# Recognition of UPF0235 protein A3I40_04020 by a nanobody

The target is UPF0235 protein A3I40_04020, from the Parcubacteria group.

Target sequence: MKISVKVRTGAREEGVEEIDDNSFLVRVKAEPIDDKANKALLRVLARYFQVTPSVIKIIHGRSSKHKLIDVPLDNGQL

Starting nanobody, numbered sequentially along the chain: QVQLVESGGGLVQAEGSLRLSCLVSGDVKYVISAGWYRQAPGKQREFVARIPNYRPPEYADSVRGRFTISKDNSKKTLYLQMGSLQPEDTAVYYCRLDSSGPYWGQGTQVTVSS

Co-folded model of the target and the binder:
Amino acid sequence: MKISVKVRTGAREEGVEEIDDNSFLVRVKAEPIDDKANKALLRVLARYFQVTPSVIKIIHGRSSKHKLIDVPLDNGQL
Amino acid sequence: QVQLVESGGGLVQAEGSLRLSCLVSGDVKYVISAGWYRQAPGKQREFVARIPNYRPPEYADSVRGRFTISKDNSKKTLYLQMGSLQPEDTAVYYCRLDSSGPYWGQGTQVTVSS
């Protein structure tokens, strides 16, 4: 499943908020240095979606606060 | 509006078996995990089993080796195969779906007699 993610770095609390269909706001404590923020992003998303971080792929926007991310989820299926 | 409907509960003798079903209906965009909980009279609701994404099924210690959780995506149905049932397994069994929010079924009664 491909999701749109807006990243807020330097947040007081980490978390995920769904703001629209397949669109998420993710808060991370890490500073806005791409590698640290991206690693924190993957950990926070993995916890939210209950997957391992290694299966989440940043498709576009690796250096941007607006990212397209692939998460292996069962779309519309139980 | 996501709805979960459990079925397959009933009365069974000790050492018997039952299979519970949970039919998922409505507009489910994605599934994070699906599972079963139970509540005996006078007790808190407790975890039984779940299937998280991309991970093996998880079981409470009290049911490990006796219960098997599974799903059939084509039928939008979650299952709990319960074997070697004991009177202590008597409870209302609830289906739970984690998606954009948590969803619960209304429950199905399982009664295990000696």
């Amino acid at each position: 499943m491909k999701i749109s993610v807006k990243v807020r770095t330097g947040a007081r609390e980490e978390g995920v908020e769904e703001i629209d269909d397949n669109s998420f706001l993710v808060r991370v404590k890490a500073e806005p240095i791409d590698d640290k923020a991206n690693k924190a992003l993957l950990r926070v998303l993995a916890r939210y979606f209950q997957v391992t971080p290694s299966v989440i792929k940043i498709i576009h926007g690796r250096s941007s606060k607006h990212k397209l991310i692939d998460v292996p989820l069962d779309n519309g299926q139980l | 509006q996501v709805q979960l409907v459990e079925s397959g509960g009933g009365l069974v003798q000790a050492e018997g078996s039952l299979r519970l079903s949970c039919l998922v209906s409505g507009d489910v965009k994605y599934v994070i995990s699906a599972g079963w909980y139970r509540q005996a009279p006078g007790k808190q609701r407790e975890f039984v089993a779940r299937i998280p994404n991309y991970r093996p099924p998880e079981y409470a210690d009290s049911v490990r080796g006796r219960f098997t959780i599974s799903k059939d995506n084509s039928k939008k149905t979650l299952y709990l195969q319960m074997g070697s049932l004991q009177p202590e397994d008597t409870a209302v069994y609830y289906c739970r779906l984690d998606s954009s929010g948590p969803y619960w079924g209304q429950g199905t009664q399982v009664t295990v007699s000696s």

All structures and binding outcomes here are computational estimates, and none has been measured.

## Step 1: I32L

If I32L is made, the binder is predicted to bind worse than the starting design, which remains the incumbent. In CDR1, I32 rests against target F49 and Q50, whereas the leucine variant cannot be placed reliably. The two side chains are equal in size and similarly hydrophobic, so the position of the branch may matter.

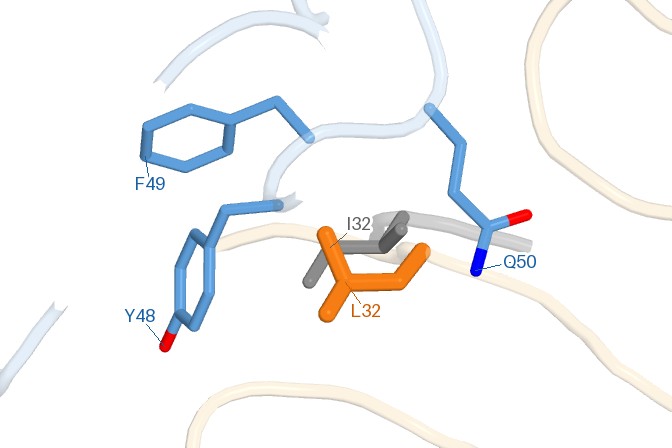
I32L beside target Y48, F49 and Q50, with the old side chain gray, the new one orange and target residues blue. Here and below, any dashes link polar atoms that lie close in one sampled model; some don't hold up in repeat predictions, and the text doesn't count them.

## Step 2: I32Y

Following I32Y, the complex shows impaired predicted binding. Again no dependable pose emerges, so the new contacts are unknown. A broad aromatic ring may fit poorly where isoleucine meets target F49 and Q50, and I32 stays.

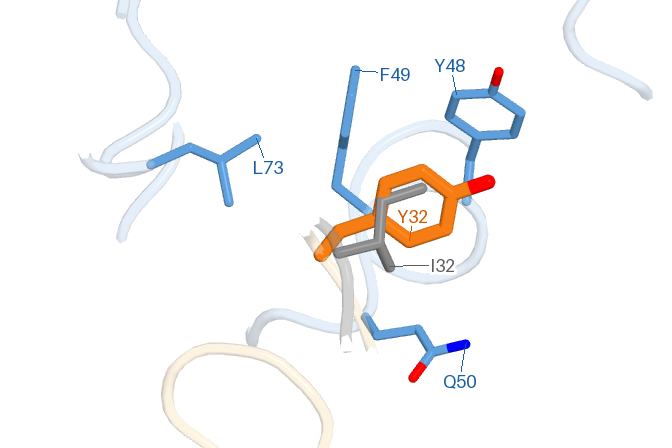
I32Y with target Y48, F49, Q50 and L73.

## Step 3: N53P

What N53P does to predicted binding is strengthen it greatly, and the variant becomes the incumbent. In CDR2, asparagine touches only target L73, while proline also lies against Q50 and V51. Binder S33 and R50 gain hydrogen bonds to target Q50, and binder R55 bonds to that residue's backbone. Proline restricts backbone rotation and may hold the loop in a shape that brings these partners together.

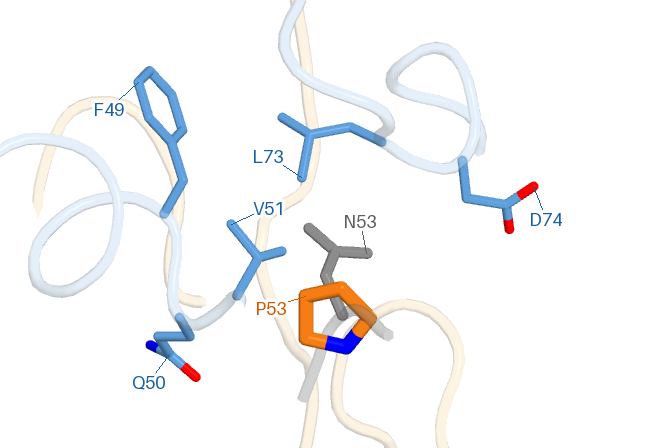
N53P with target F49, Q50, V51, L73 and D74.

## Step 4: Y54W

With Y54W installed, the nanobody is expected to prove a roughly equivalent binder, and the incumbent stands. This CDR2 tyrosine contacts target P72 and L73 and hydrogen-bonds to the L73 backbone. Tryptophan keeps the P72 contact and bonds to the P72 backbone instead, apparently an even exchange.

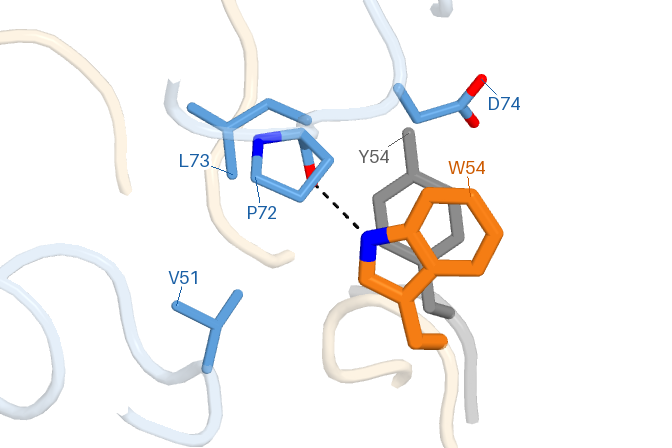
Y54W with target V51, P72, L73 and D74.

## Step 5: I32N

Next to the incumbent, the I32N variant is predicted to bind far worse and is set aside. Isoleucine now nestles against target Y48, F49 and Q50, but asparagine finds no lasting partner. The binder shifts, losing the salt bridge from its K29 to target D21, and its Y54 replaces Y30 at target M1 and E18. A polar amide seems a poor match for the aromatic surface beside position 32.

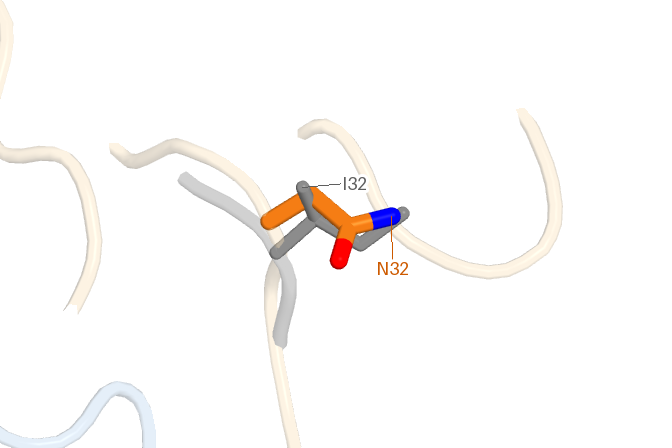
I32N, with the old binder laid onto the new pose and no target residue close enough to draw.

## Step 6: D98H

If D98H is made in CDR3, the binder is expected to bind worse, so aspartate stays. Histidine still hydrogen-bonds to target Q50, but binder S33 and R50 no longer do, and I32 loses target Y48. New CDR1 contacts with target G76, Q77 and L78 appear not to compensate. The small, charged aspartate may help organize the whole network around Q50.

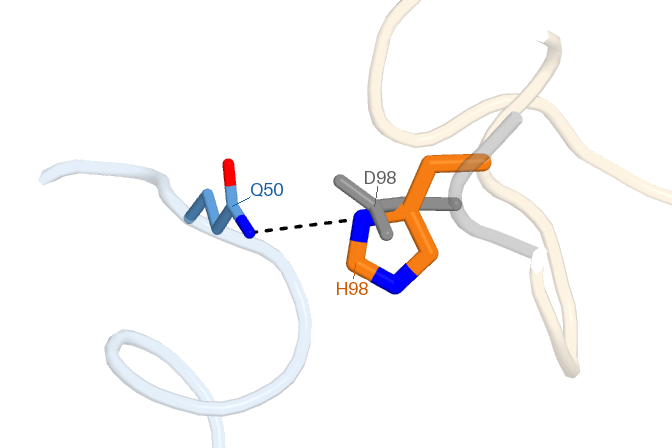
D98H with target Q50.

## Step 7: I32H

Following I32H, the complex shows severely impaired predicted binding, and the incumbent is kept. Isoleucine's fit against target Y48, F49 and Q50 gives way to an uncertain pose. A flat, polar imidazole probably supplies neither the shape nor the hydrophobic surface that suits this site.

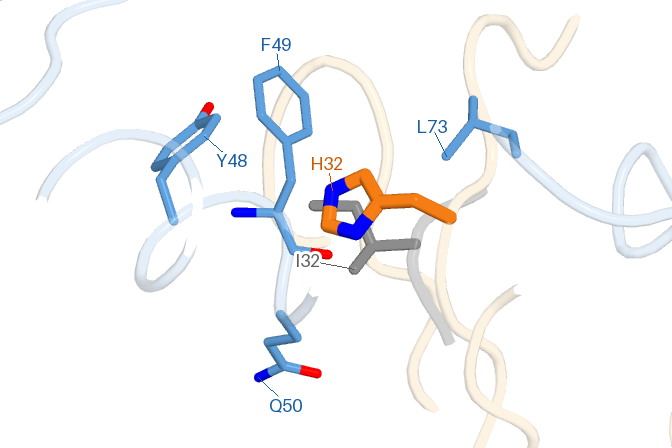
I32H with target Y48, F49, Q50 and L73.

## Step 8: P53N and P102D

What P53N and P102D together do to predicted binding is weaken it sharply, and neither is retained. In the incumbent, P53 contacts target Q50, V51 and L73, while P102 in CDR3 has no persistent target contact. The double mutant cannot be positioned with confidence. Undoing step 3 is a plausible cause, but its effect cannot be separated from that of P102D.

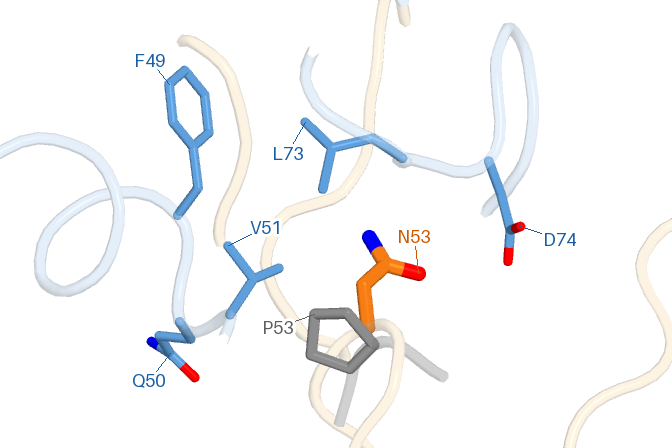
P53N with target F49, Q50, V51, L73 and D74.

## Step 9: K29S

With K29S installed, the nanobody is predicted to be an inferior binder, so lysine remains. In CDR1, K29 lies against target D21 and forms a salt bridge with it. Short, neutral serine only grazes target G76. The pose shifts and binder Y30 loses target M1, E18 and F24, suggesting that the charge pair helps position the loop.

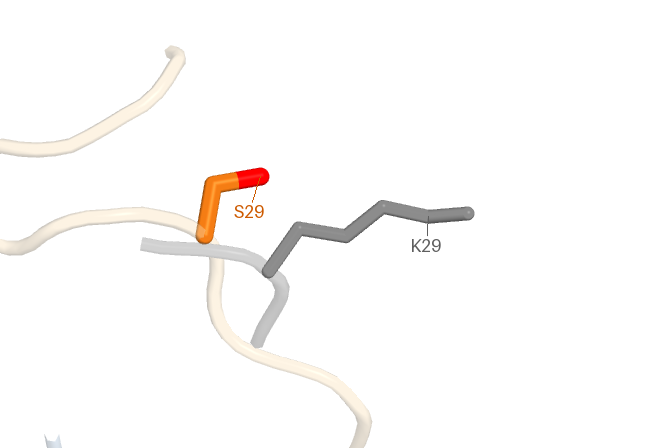
K29S, with the old binder overlaid on the new pose and no target residue near enough to draw.

## Step 10: Y54T

Next to the incumbent, the Y54T variant binds better in the prediction and takes its place. Threonine keeps the contact with target P72, gives up L73, and hydrogen-bonds through its own backbone to target D74. Binder V31 also gains contact with target L78. A compact side chain may let CDR2 settle against this stretch more comfortably than either aromatic ring does.

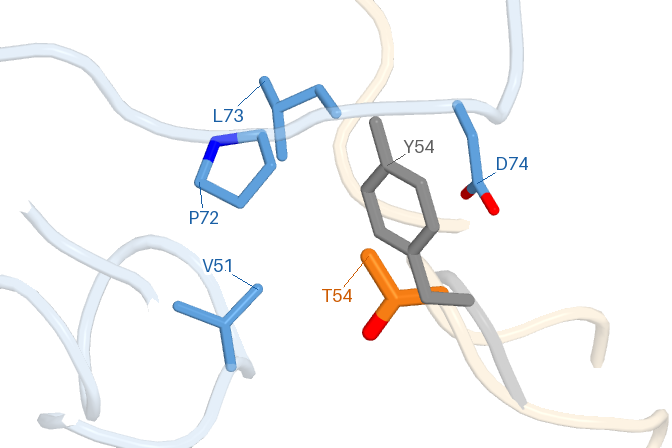
Y54T with target V51, P72, L73 and D74.

## Step 11: R50F

If R50F is made, the binder is predicted to bind worse, and arginine is retained. Binder R50, in CDR2, hydrogen-bonds to target Q50, which phenylalanine merely brushes. Binder P52 and P53 gain backbone bonds to target N75 and D74 respectively, while T54 loses its bond to D74. The ring's lack of a hydrogen-bond donor is a likely cost.

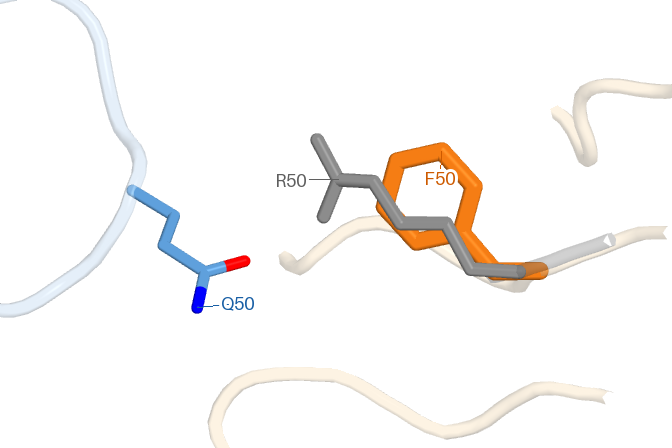
Binder mutation R50F with target Q50.

## Step 12: R50D

Following R50D, the modelled complex shows greatly impaired binding, and the incumbent holds. Aspartate scarcely reaches target Q50 and, unlike arginine, cannot ordinarily donate a side-chain hydrogen bond. CDR1 gains backbone bonds to target G76, but its Y30 loses target Y48 and L73. Charge reversal may explain the heavier penalty than with phenylalanine, since the acidic binder residue D98 also approaches Q50.

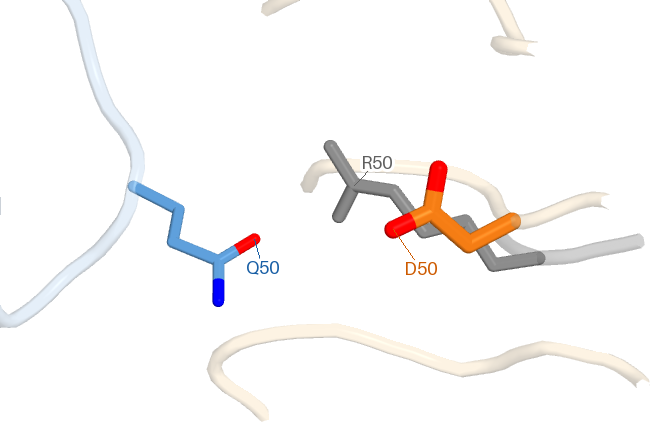
Binder mutation R50D with target Q50.

## Step 13: Y30F and R55G

What Y30F and R55G do to computed binding is strengthen it, and both enter the incumbent. In CDR1, phenylalanine keeps tyrosine's contacts with target M1, F24 and F49, but drops L73 and the hydrogen bonds to E18 and Y48. In CDR2, arginine's bond to the target Q50 backbone is replaced by one from the glycine backbone to target N75.

Binder I51 and P52 also engage target N75, while V31 and I32 release it. A nonpolar ring may suit the hydrophobic patch, and glycine may ease the loop toward N75, but neither mutation can be credited alone.

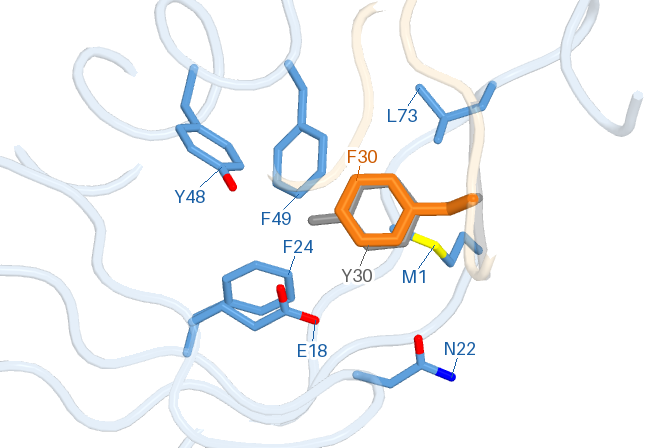
Y30F with target M1, E18, F24, Y48, F49 and L73.

## Step 14: T54A and L97D

With T54A and L97D installed, the nanobody is expected to prove a far inferior binder, and both are discarded. Beforehand, T54 contacts target P72 and D74, and L97 in CDR3 only skims target L78. Afterwards the pose is too uncertain to explain the loss. Trimming threonine could remove useful contact, and replacing leucine with a charged residue could unsettle the binder itself.

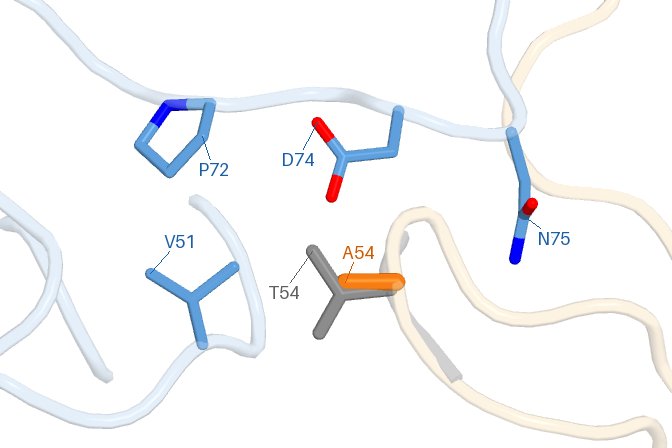
T54A laid onto the earlier design's pose, with target V51, P72, D74 and N75.

## Step 15: P53T

Next to the incumbent, the P53T variant is computed to bind far worse, so proline stays. P53 sits against target Q50 and V51 and makes main-chain hydrogen bonds with D74 and N75, whereas threonine touches only target L73. Contacts form elsewhere, but binder S33 loses target Q50 and binder I51 loses target N75. This single mutation supports the inference that proline shapes the surrounding interface.

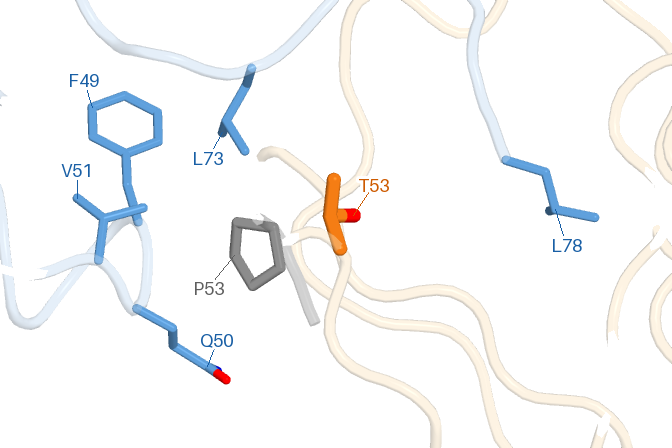
P53T with target F49, Q50, V51, L73 and L78.

## Step 16: T54Y

If T54Y is made, the binder is predicted to bind worse, and threonine is kept. Tyrosine retains target D74 and reaches target V51 and V55, but leaves P72. The result agrees with step 10, and shows that a longer reach need not improve predicted binding.

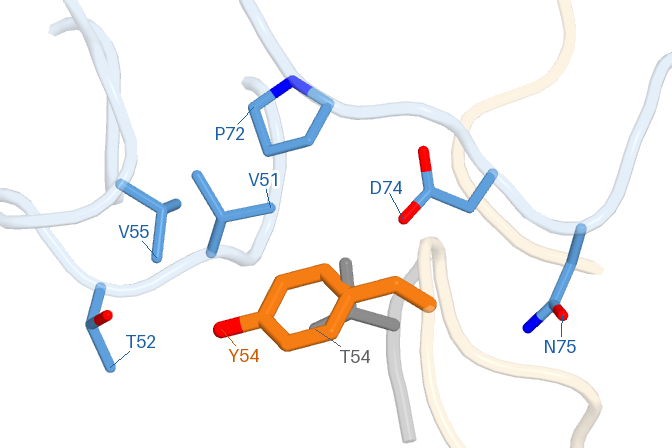
T54Y with target V51, T52, V55, P72, D74 and N75.

## The resulting design and the target's preferences

The best design overall carries Y30F, N53P, Y54T and R55G. It is predicted to bind far better than the start, with moderate confidence in its modelled interface.

Final sequence: QVQLVESGGGLVQAEGSLRLSCLVSGDVKFVISAGWYRQAPGKQREFVARIPPTGPPEYADSVRGRFTISKDNSKKTLYLQMGSLQPEDTAVYYCRLDSSGPYWGQGTQVTVSS

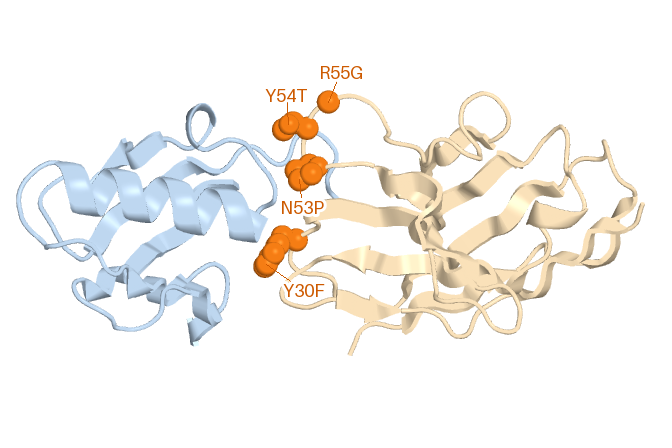
The whole final complex, with the target pale blue, the binder pale orange and side chains that differ from the start as orange spheres.

In CDR1, the predictions favor isoleucine at 32 against target Y48, F49 and Q50, an aromatic ring at 30 against target M1, F24 and F49, and lysine at 29 opposite target D21. Around target Q50 they favor the hydrogen-bonding side chains of binder S33, R50 and D98, although S33 itself is untested.

In CDR2, they favor proline at 53, the source of the largest predicted gain, and compact threonine over tyrosine at 54. Glycine at 55 is supported only together with F30. This loop offers its backbone to target D74 and N75, while binder framework residues K71, N73 and K76, also untested, meet the end of the target chain around L78.

The predictions disfavor exchanging binder I32 for polar or aromatic residues or even leucine, removing P53, replacing K29 with serine or D98 with histidine, and making R50 nonpolar or, especially, acidic.